The target was a ROK family domain protein from Oscillatoriaceae.

Target sequence: MASGPYIAQQVRQSLTEQSQQGEIIRNLVNHQLDNITAQIVSQAANEGDELCQNAIKLAGWAIGVGIGNTANLINPQRFILGGGVTKAGDLFWHQVRQISRQTALPEVDFEIVPAQLGDEAPLWGAVALAETALEN

Starting nanobody binder, numbered sequentially along the chain: QVKLEESGGGLVQAGGSLRLSCAASGSTFGIDEMGWFRQAPGKEREFVADIYLGTGSAYYADSVKGRFTIYRDNYKNTVYLQMNSLKPEDTAVYYCNAWKEYSTKRYWGQGTQVTVSS

Folding the sequences together gives this model.
Amino acid sequence: MASGPYIAQQVRQSLTEQSQQGEIIRNLVNHQLDNITAQIVSQAANEGDELCQNAIKLAGWAIGVGIGNTANLINPQRFILGGGVTKAGDLFWHQVRQISRQTALPEVDFEIVPAQLGDEAPLWGAVALAETALEN
Amino acid sequence: QVKLEESGGGLVQAGGSLRLSCAASGSTFGIDEMGWFRQAPGKEREFVADIYLGTGSAYYADSVKGRFTIYRDNYKNTVYLQMNSLKPEDTAVYYCNAWKEYSTKRYWGQGTQVTVSS
Repeated sequence: MASGPYIAQQVRQSLTEQSQQGEIIRNLVNHQLDNITAQIVSQAANEGDELCQNAIKLAGWAIGVGIGNTANLINPQRFILGGGVTKAGDLFWHQVRQISRQTALPEVDFEIVPAQLGDEAPLWGAVALAETALEN
Repeated sequence: QVKLEESGGGLVQAGGSLRLSCAASGSTFGIDEMGWFRQAPGKEREFVADIYLGTGSAYYADSVKGRFTIYRDNYKNTVYLQMNSLKPEDTAVYYCNAWKEYSTKRYWGQGTQVTVSS
């Protein structure tokens, strides 16, 4: 649910359903909604597009909850987060960091790092690898 | 160790303003985000605002948007919280916090009391 193509699809669907919103992103793609990408959603959000901001917050929230719950279950040292969504800018990473910390127990500490050079397949939550066994 | 020192708290009348400061010292390499939480008596600690030190991107709790402004001075390793149009419900101990890059562990200050009288 939180991949780069999926974020673009969710914004596209929301724009179809809510014709009165998303003026900034509509202008960025010259009203050609098929041209929306996760990077364009991030650009619009940075320029104040509230619909795009909410889409990025939702994706970050979902990933953050998943990371926090997984951290509570297996206590890994590090999550590696991949996929195009990780290029959605500071708002996305802020949301992931805040929500994962809020969801995880206070005594569970971990890192969340972007995958090296990643814009391959969507890699949220389900591909987050526990490195604890490898570092002992 | 990261050491965070808050200042600028005090007593102010409703509608007034205060500016909080938080200076980071010690092992500050890698700090990428600083901000503020607050805790009123009998309530849970709640997010107020934070800022990425590299980009300056700032984020606010809904209850303070438009009234509070967070900003940074990277030369002094200091962040500020300008609090305007203060209300009695803003009364709390304000805690500075910091994050190092990629970590979800927070470093906390000792807190500074803000009291807003009606």

All structures and effects on binding described here were computed, and none was measured in the laboratory.

## Round 1

Serine in place of the binder's Thr55, in CDR2, was predicted to bind about as well as the starting design, which remained the incumbent. Serine kept the hydrogen bond to target Asp90 but lost threonine's packing against it, suggesting that the methyl group contributed little.

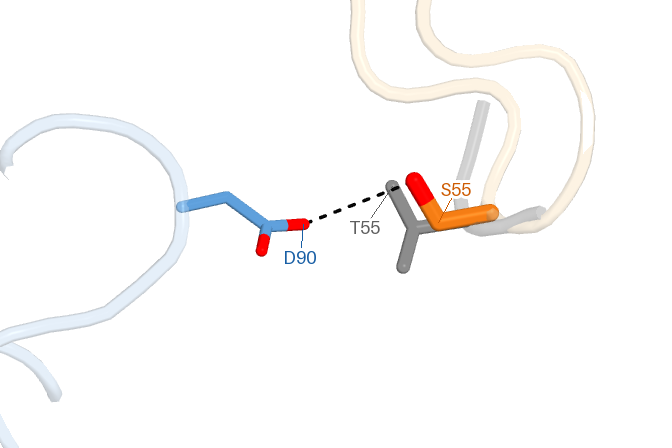
Serine in place of Thr55 near target Asp90, with the old side chain gray, the new one orange and target residues blue. Throughout, dashed lines are the polar contacts of just the one model drawn; the text follows the consensus of the predictions, so the two can differ.

## Round 2

The variant with histidine in place of Asp50 (CDR2) and valine in place of Thr104 (CDR3) was classed as lowering predicted affinity and was dropped. His50 still lay against target His94 but lacked aspartate's hydrogen bonds to His94 and Gln98. Val104 packed more widely but lost hydrogen bonds to target Arg101 and Phe110. Binder Tyr59 also loosened its hold, and neither replacement could be blamed individually.

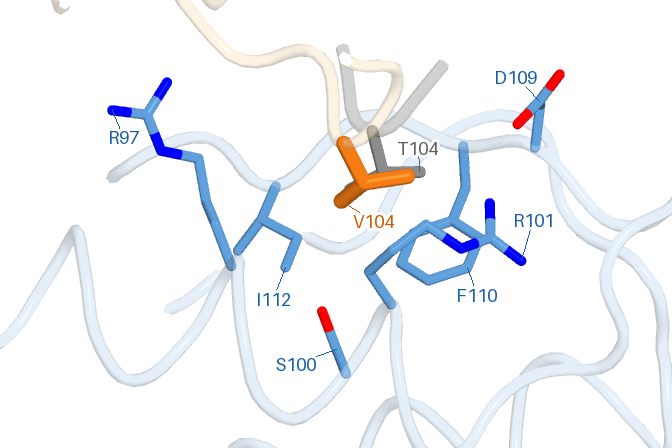
Valine in place of Thr104, with target Arg97, Arg101, Phe110 and Ile112.

## Round 3

With methionine in place of Tyr52, proline in place of Thr55, aspartate in place of Glu101 and serine in place of Thr104, the binder's predicted affinity fell sharply. No reliable complex was modelled, so new contacts could not be read. Removing the Tyr52 ring from target Asp90 and His94 may have contributed, as may proline's inability to replace the Thr55 hydrogen bond.

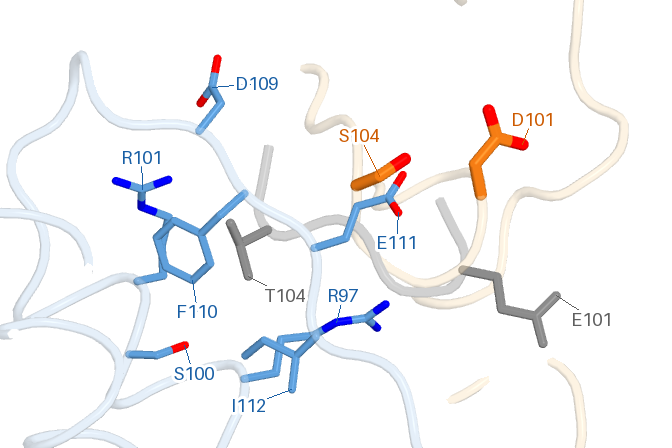
Serine in place of Thr104 and aspartate in place of Glu101, overlaid on the earlier pose near target Arg97 and Phe110.

## Round 4

This round examined arginine in place of Tyr52, leucine in place of both Tyr59 and Glu101, and tryptophan in place of Thr104. Predicted binding was greatly diminished, and the binder's position was uncertain. Both tyrosines had rested against target His94, and tryptophan was possibly too bulky for threonine's site beside target Phe110 and Ile112.

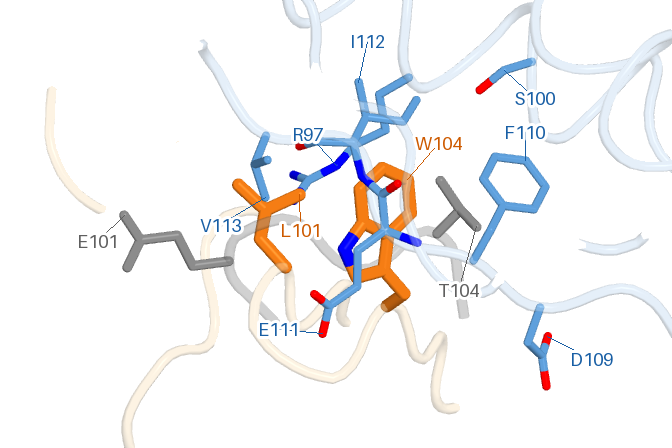
Tryptophan in place of Thr104 and leucine in place of Glu101, overlaid on the earlier pose near target Arg97, Phe110 and Ile112.

## Round 5

With histidine in place of Tyr102 and valine in place of Thr104, both in CDR3, the binder gained predicted affinity and became the incumbent. His102 kept the backbone pairing with target Ile112 and packed on Glu111 and Val113 instead of Val113 and Pro114. Val104 gave up threonine's side-chain hydrogen bond but retained the backbone bonds to target Arg101 and Phe110, while extending its packing to Arg101 and Asp109. Valine, similar in shape but nonpolar, plausibly suited Phe110 and Ile112, although its effect was not isolated.

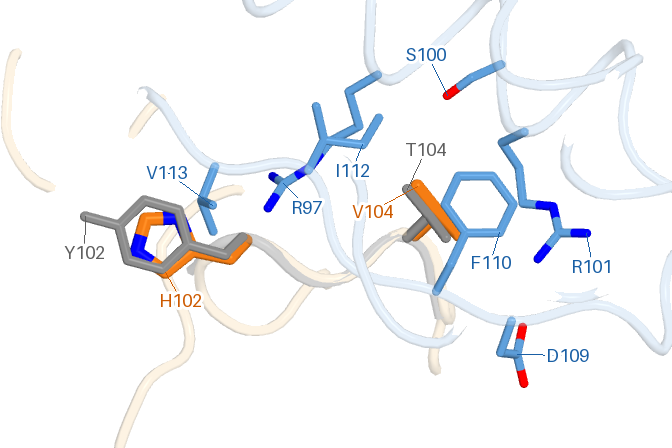
Valine in place of Thr104 and histidine in place of Tyr102, with target Arg101, Phe110, Ile112 and Val113.

## Round 6

Modelling of phenylalanine in place of Asp32, asparagine in place of both Glu33 and Trp99, and isoleucine in place of Ser103 put the variant far below the incumbent, without a dependable pose. All four original residues had contacted target Arg97, the two CDR1 acids through salt bridges. Disturbing so much around one arginine may have been costly.

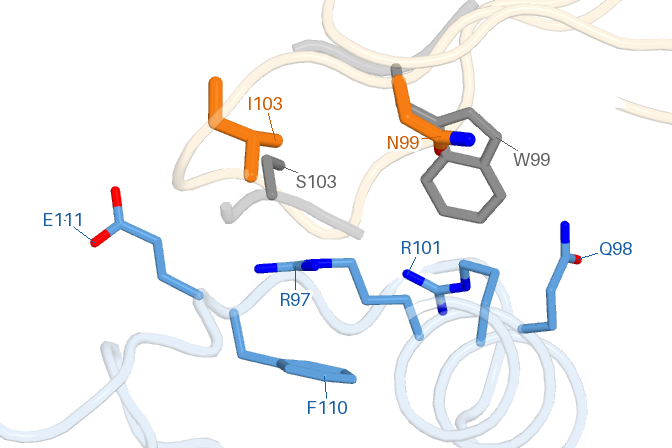
Asparagine in place of Trp99 and isoleucine in place of Ser103, with target Arg97, Gln98 and Arg101.

## Round 7

The variant with arginine in place of Tyr59 and threonine in place of Ser103 was classed as strongly lowering predicted affinity, and its placement was unresolved. Tyr59 had covered target Asp90, Leu91 and His94, a patch that a flexible, charged chain might fill poorly. Branching at position 103 could also have disturbed its backbone hydrogen bond to target Arg97.

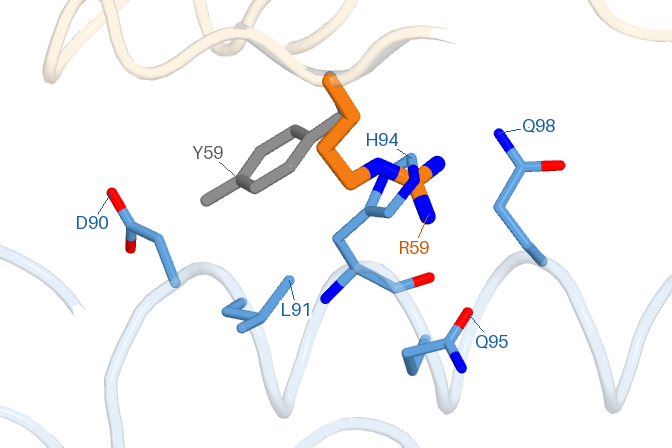
Arginine in place of Tyr59, overlaid on the earlier pose near target Asp90, Leu91 and His94.

## Round 8

When the binder carried only aspartate in place of Ser103, its expected affinity dropped steeply, and no trustworthy complex emerged. Serine had bonded to target Arg97 through its backbone, so the contacts did not explain the loss. Repulsion from target Glu111 or a distorted CDR3 loop was conceivable.

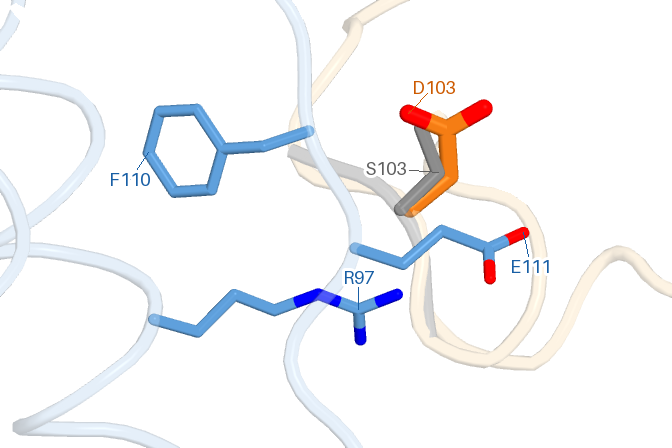
Aspartate in place of Ser103, with target Arg97, Phe110 and Glu111.

## Round 9

Serine in place of Asp32, aspartate in place of Tyr52, glutamate in place of Trp99 and arginine in place of Lys105 were examined together. Computed binding was much weaker, with no settled pose. The set removed an acid paired with target Arg97 and put another where Tyr52 had packed against target Asp90, possibly causing repulsion.

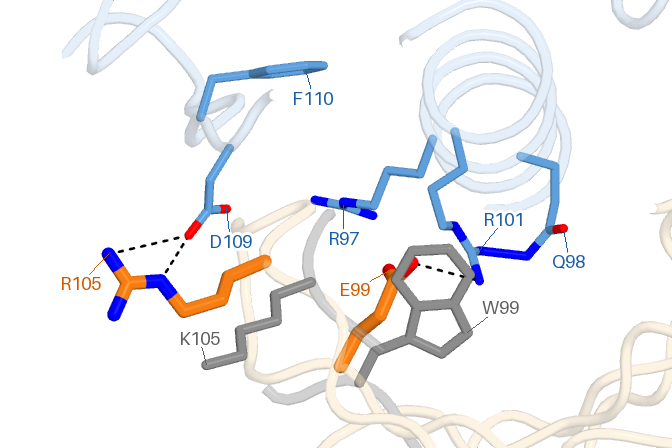
Glutamate in place of Trp99 and arginine in place of Lys105, with target Arg97, Arg101 and Asp109.

## Round 10

With valine in place of both Tyr52 and Arg106, alanine in place of Val104 and aspartate in place of Lys105, the binder showed a large predicted loss and could not be reliably positioned. Alanine offered less surface to target Phe110 and Ile112, while Asp105 would have faced the like charge of target Asp109. Either could have compounded the loss of the Tyr52 ring.

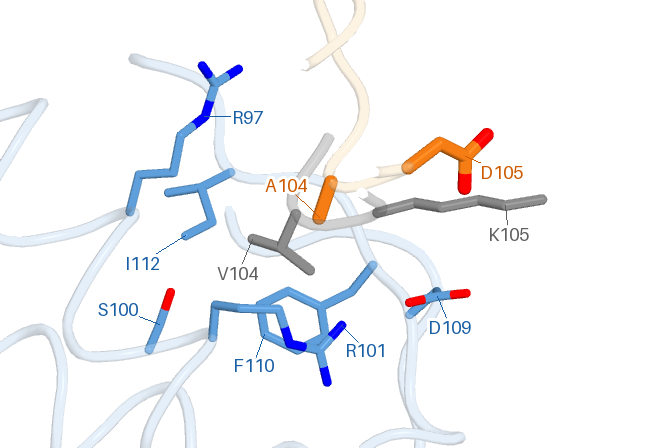
Alanine in place of Val104 and aspartate in place of Lys105, overlaid on the earlier pose near target Asp109, Phe110 and Ile112.

## Round 11

Prediction ranked the variant with tyrosine in place of Asp32, glutamine in place of Glu33, threonine in place of Tyr59 and isoleucine in place of His102 far below the incumbent. No credible binding mode was found. Both charged partners of target Arg97 were gone, along with the rings against target Leu91 and Val113, leaving several possible causes.

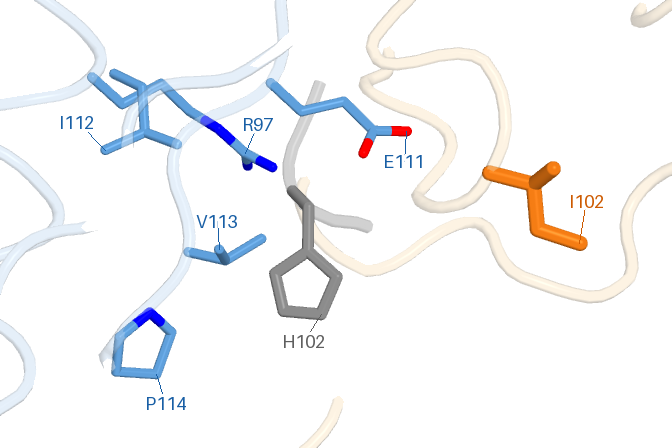
Isoleucine in place of His102, overlaid on the earlier pose near target Glu111, Ile112 and Val113.

## Round 12

The variant with tyrosine in place of Asp32 alone was classed as markedly lowering predicted affinity, and its pose was unreliable. Neutral tyrosine could not reproduce the salt bridge to target Arg97. This pointed to a need for the acid at position 32, although added bulk may also have mattered.

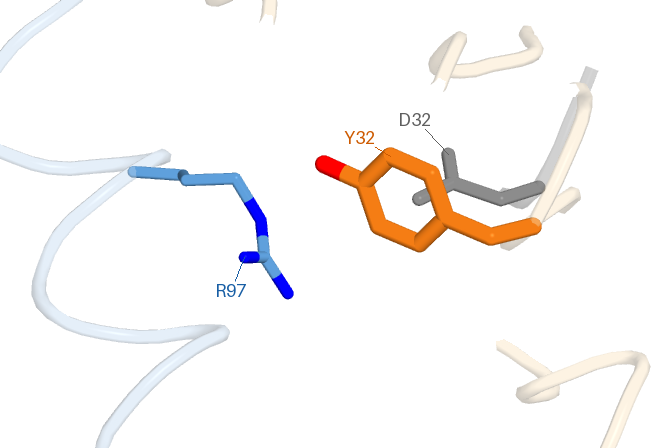
Tyrosine in place of Asp32, with target Arg97.

## Round 13

Given glutamate in place of Asp50, asparagine in place of Ser57, histidine in place of Trp99 and aspartate in place of Ser103, the binder's modelled affinity fell heavily, leaving no well-defined complex. Asp103 had been sufficient for such a loss in round 8. Little could therefore be inferred about the rest, including the longer side chains facing target Asp90, His94 and Gln98.

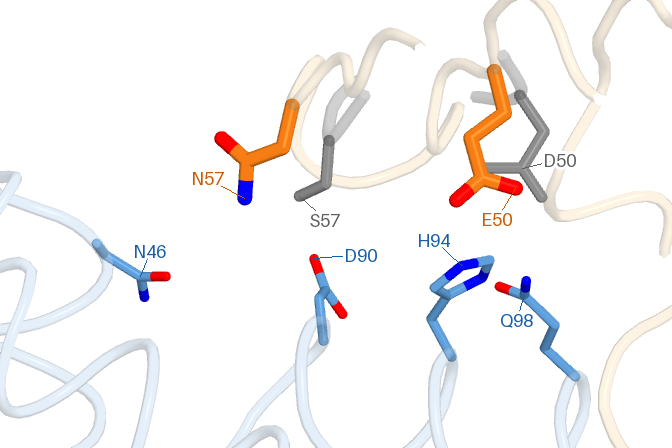
Glutamate in place of Asp50 and asparagine in place of Ser57, with target Asp90, His94 and Gln98.

## Round 14

Here isoleucine in place of Glu33, in CDR1, was examined. Predicted binding was enhanced, and the variant became the incumbent. Glutamate had formed a salt bridge with target Arg97 and a hydrogen bond to His94, whereas isoleucine only grazed them. Binder Trp99 gained packing on target Gln98, but hydrogen bonds from binder Asp50, Lys100 and Ser103 disappeared. The contacts did not account for the gain; perhaps partly burying glutamate had cost more than its bonds repaid.

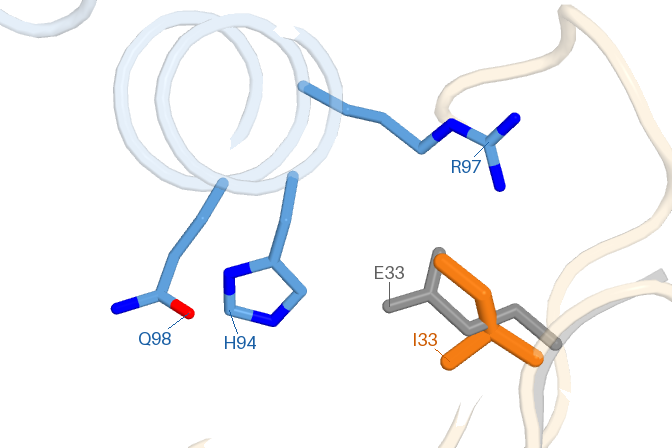
Isoleucine in place of Glu33, with target His94, Arg97 and Gln98.

## Round 15

With tryptophan in place of Tyr52, isoleucine in place of Tyr59, glutamine in place of Ser103 and tyrosine in place of Arg106, the binder suffered a large computed loss and had no convincing pose. The two CDR3 residues had made only marginal contact. Both CDR2 tyrosines, however, had packed on target Asp90 and His94 and hydrogen-bonded to that helix's backbone, a fit that differently shaped side chains may have spoiled.

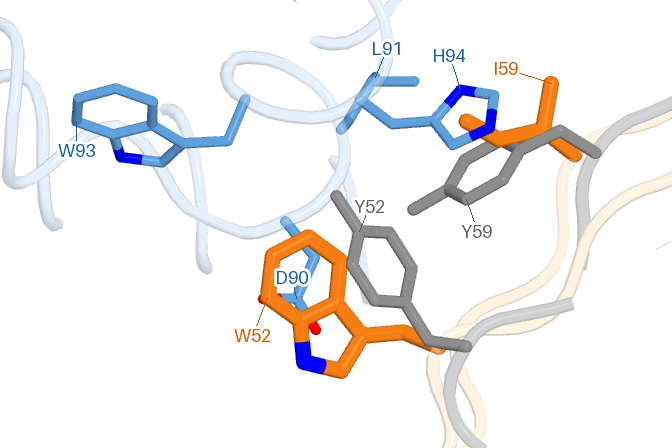
Tryptophan in place of Tyr52 and isoleucine in place of Tyr59, with target Asp90, Leu91 and His94.

## Round 16

Modelling of histidine in place of Asp50, phenylalanine in place of Tyr59, methionine in place of Trp99 and arginine in place of Lys105 put the variant above the incumbent, and all four were carried forward. His50 kept the hydrogen bond and packing with target His94, which binder framework residue Phe47 now also touched. Phe59 preserved the ring contacts without tyrosine's hydrogen bond to target Leu91. Met99 made little contact, but binder Lys100 and Ser103 regained backbone bonds to target Arg97. Arg105 added a salt bridge with target Asp109, a plausible benefit, though no replacement was isolated.

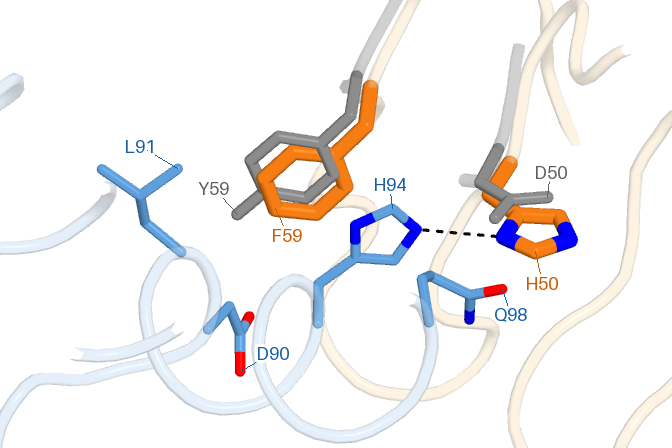
Phenylalanine in place of Tyr59 and histidine in place of Asp50, with target Asp90, Leu91, His94 and Gln98.

## Round 17

The variant with glutamate in place of Ser57 and tyrosine in place of Phe59 was classed as severely lowering predicted affinity and was dropped. Serine had hydrogen-bonded to target Asp90, whereas glutamate made no stable contact. Binder residues 52 and 59 also lost their packing on Asp90. Since earlier incumbents had accommodated Tyr59, repulsion between Glu57 and Asp90 seemed the likelier cause.

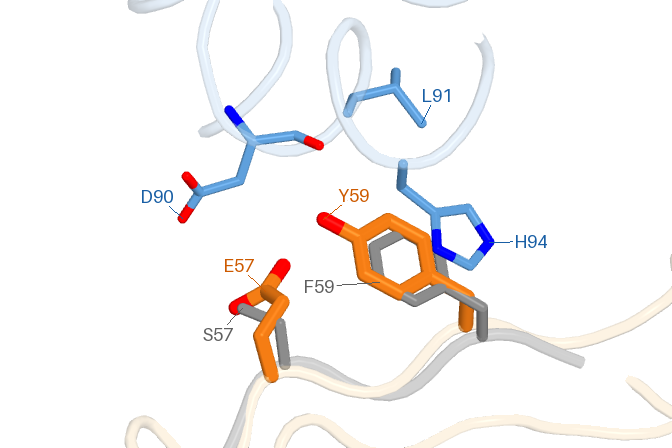
Tyrosine in place of Phe59 and glutamate in place of Ser57, with target Asp90, Leu91 and His94.

## Final design and target preferences

The best design came from round 16 and combined Ile33, His50, Phe59, Met99, His102, Val104 and Arg105. It was predicted to bind far better than the start, with a confidently modelled interface.

Final sequence: QVKLEESGGGLVQAGGSLRLSCAASGSTFGIDIMGWFRQAPGKEREFVAHIYLGTGSAFYADSVKGRFTIYRDNYKNTVYLQMNSLKPEDTAVYYCNAMKEHSVRRYWGQGTQVTVSS

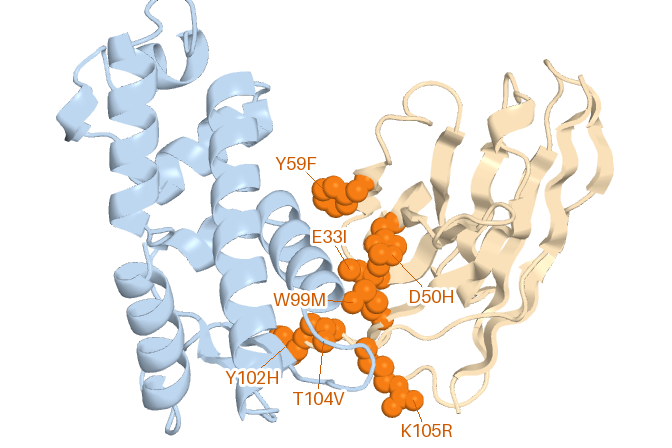
The final complex, with the target pale blue, the binder pale orange and side chains differing from the start as orange spheres.

Around target Asp90, Leu91 and His94, the predictions favored aromatic rings at binder positions 52 and 59, with small hydroxyl side chains at 55 and 57 bonding to Asp90. Position 50 accommodated aspartate or, in the final setting, histidine. Target Arg97 was best served by Asp32, with isoleucine preferred to a second acid at 33.

Along target residues 109 to 113, the favored CDR3 combined backbone pairing through His102 and Val104, compact nonpolar packing at 104, and arginine at 105 opposite Asp109. The predictions argued against tyrosine at 32, aspartate at 103 and probably glutamate at 57. Every variant that replaced Tyr52 or Ser103, or removed the ring at 59, also fared much worse in the models, although nearly all carried other replacements.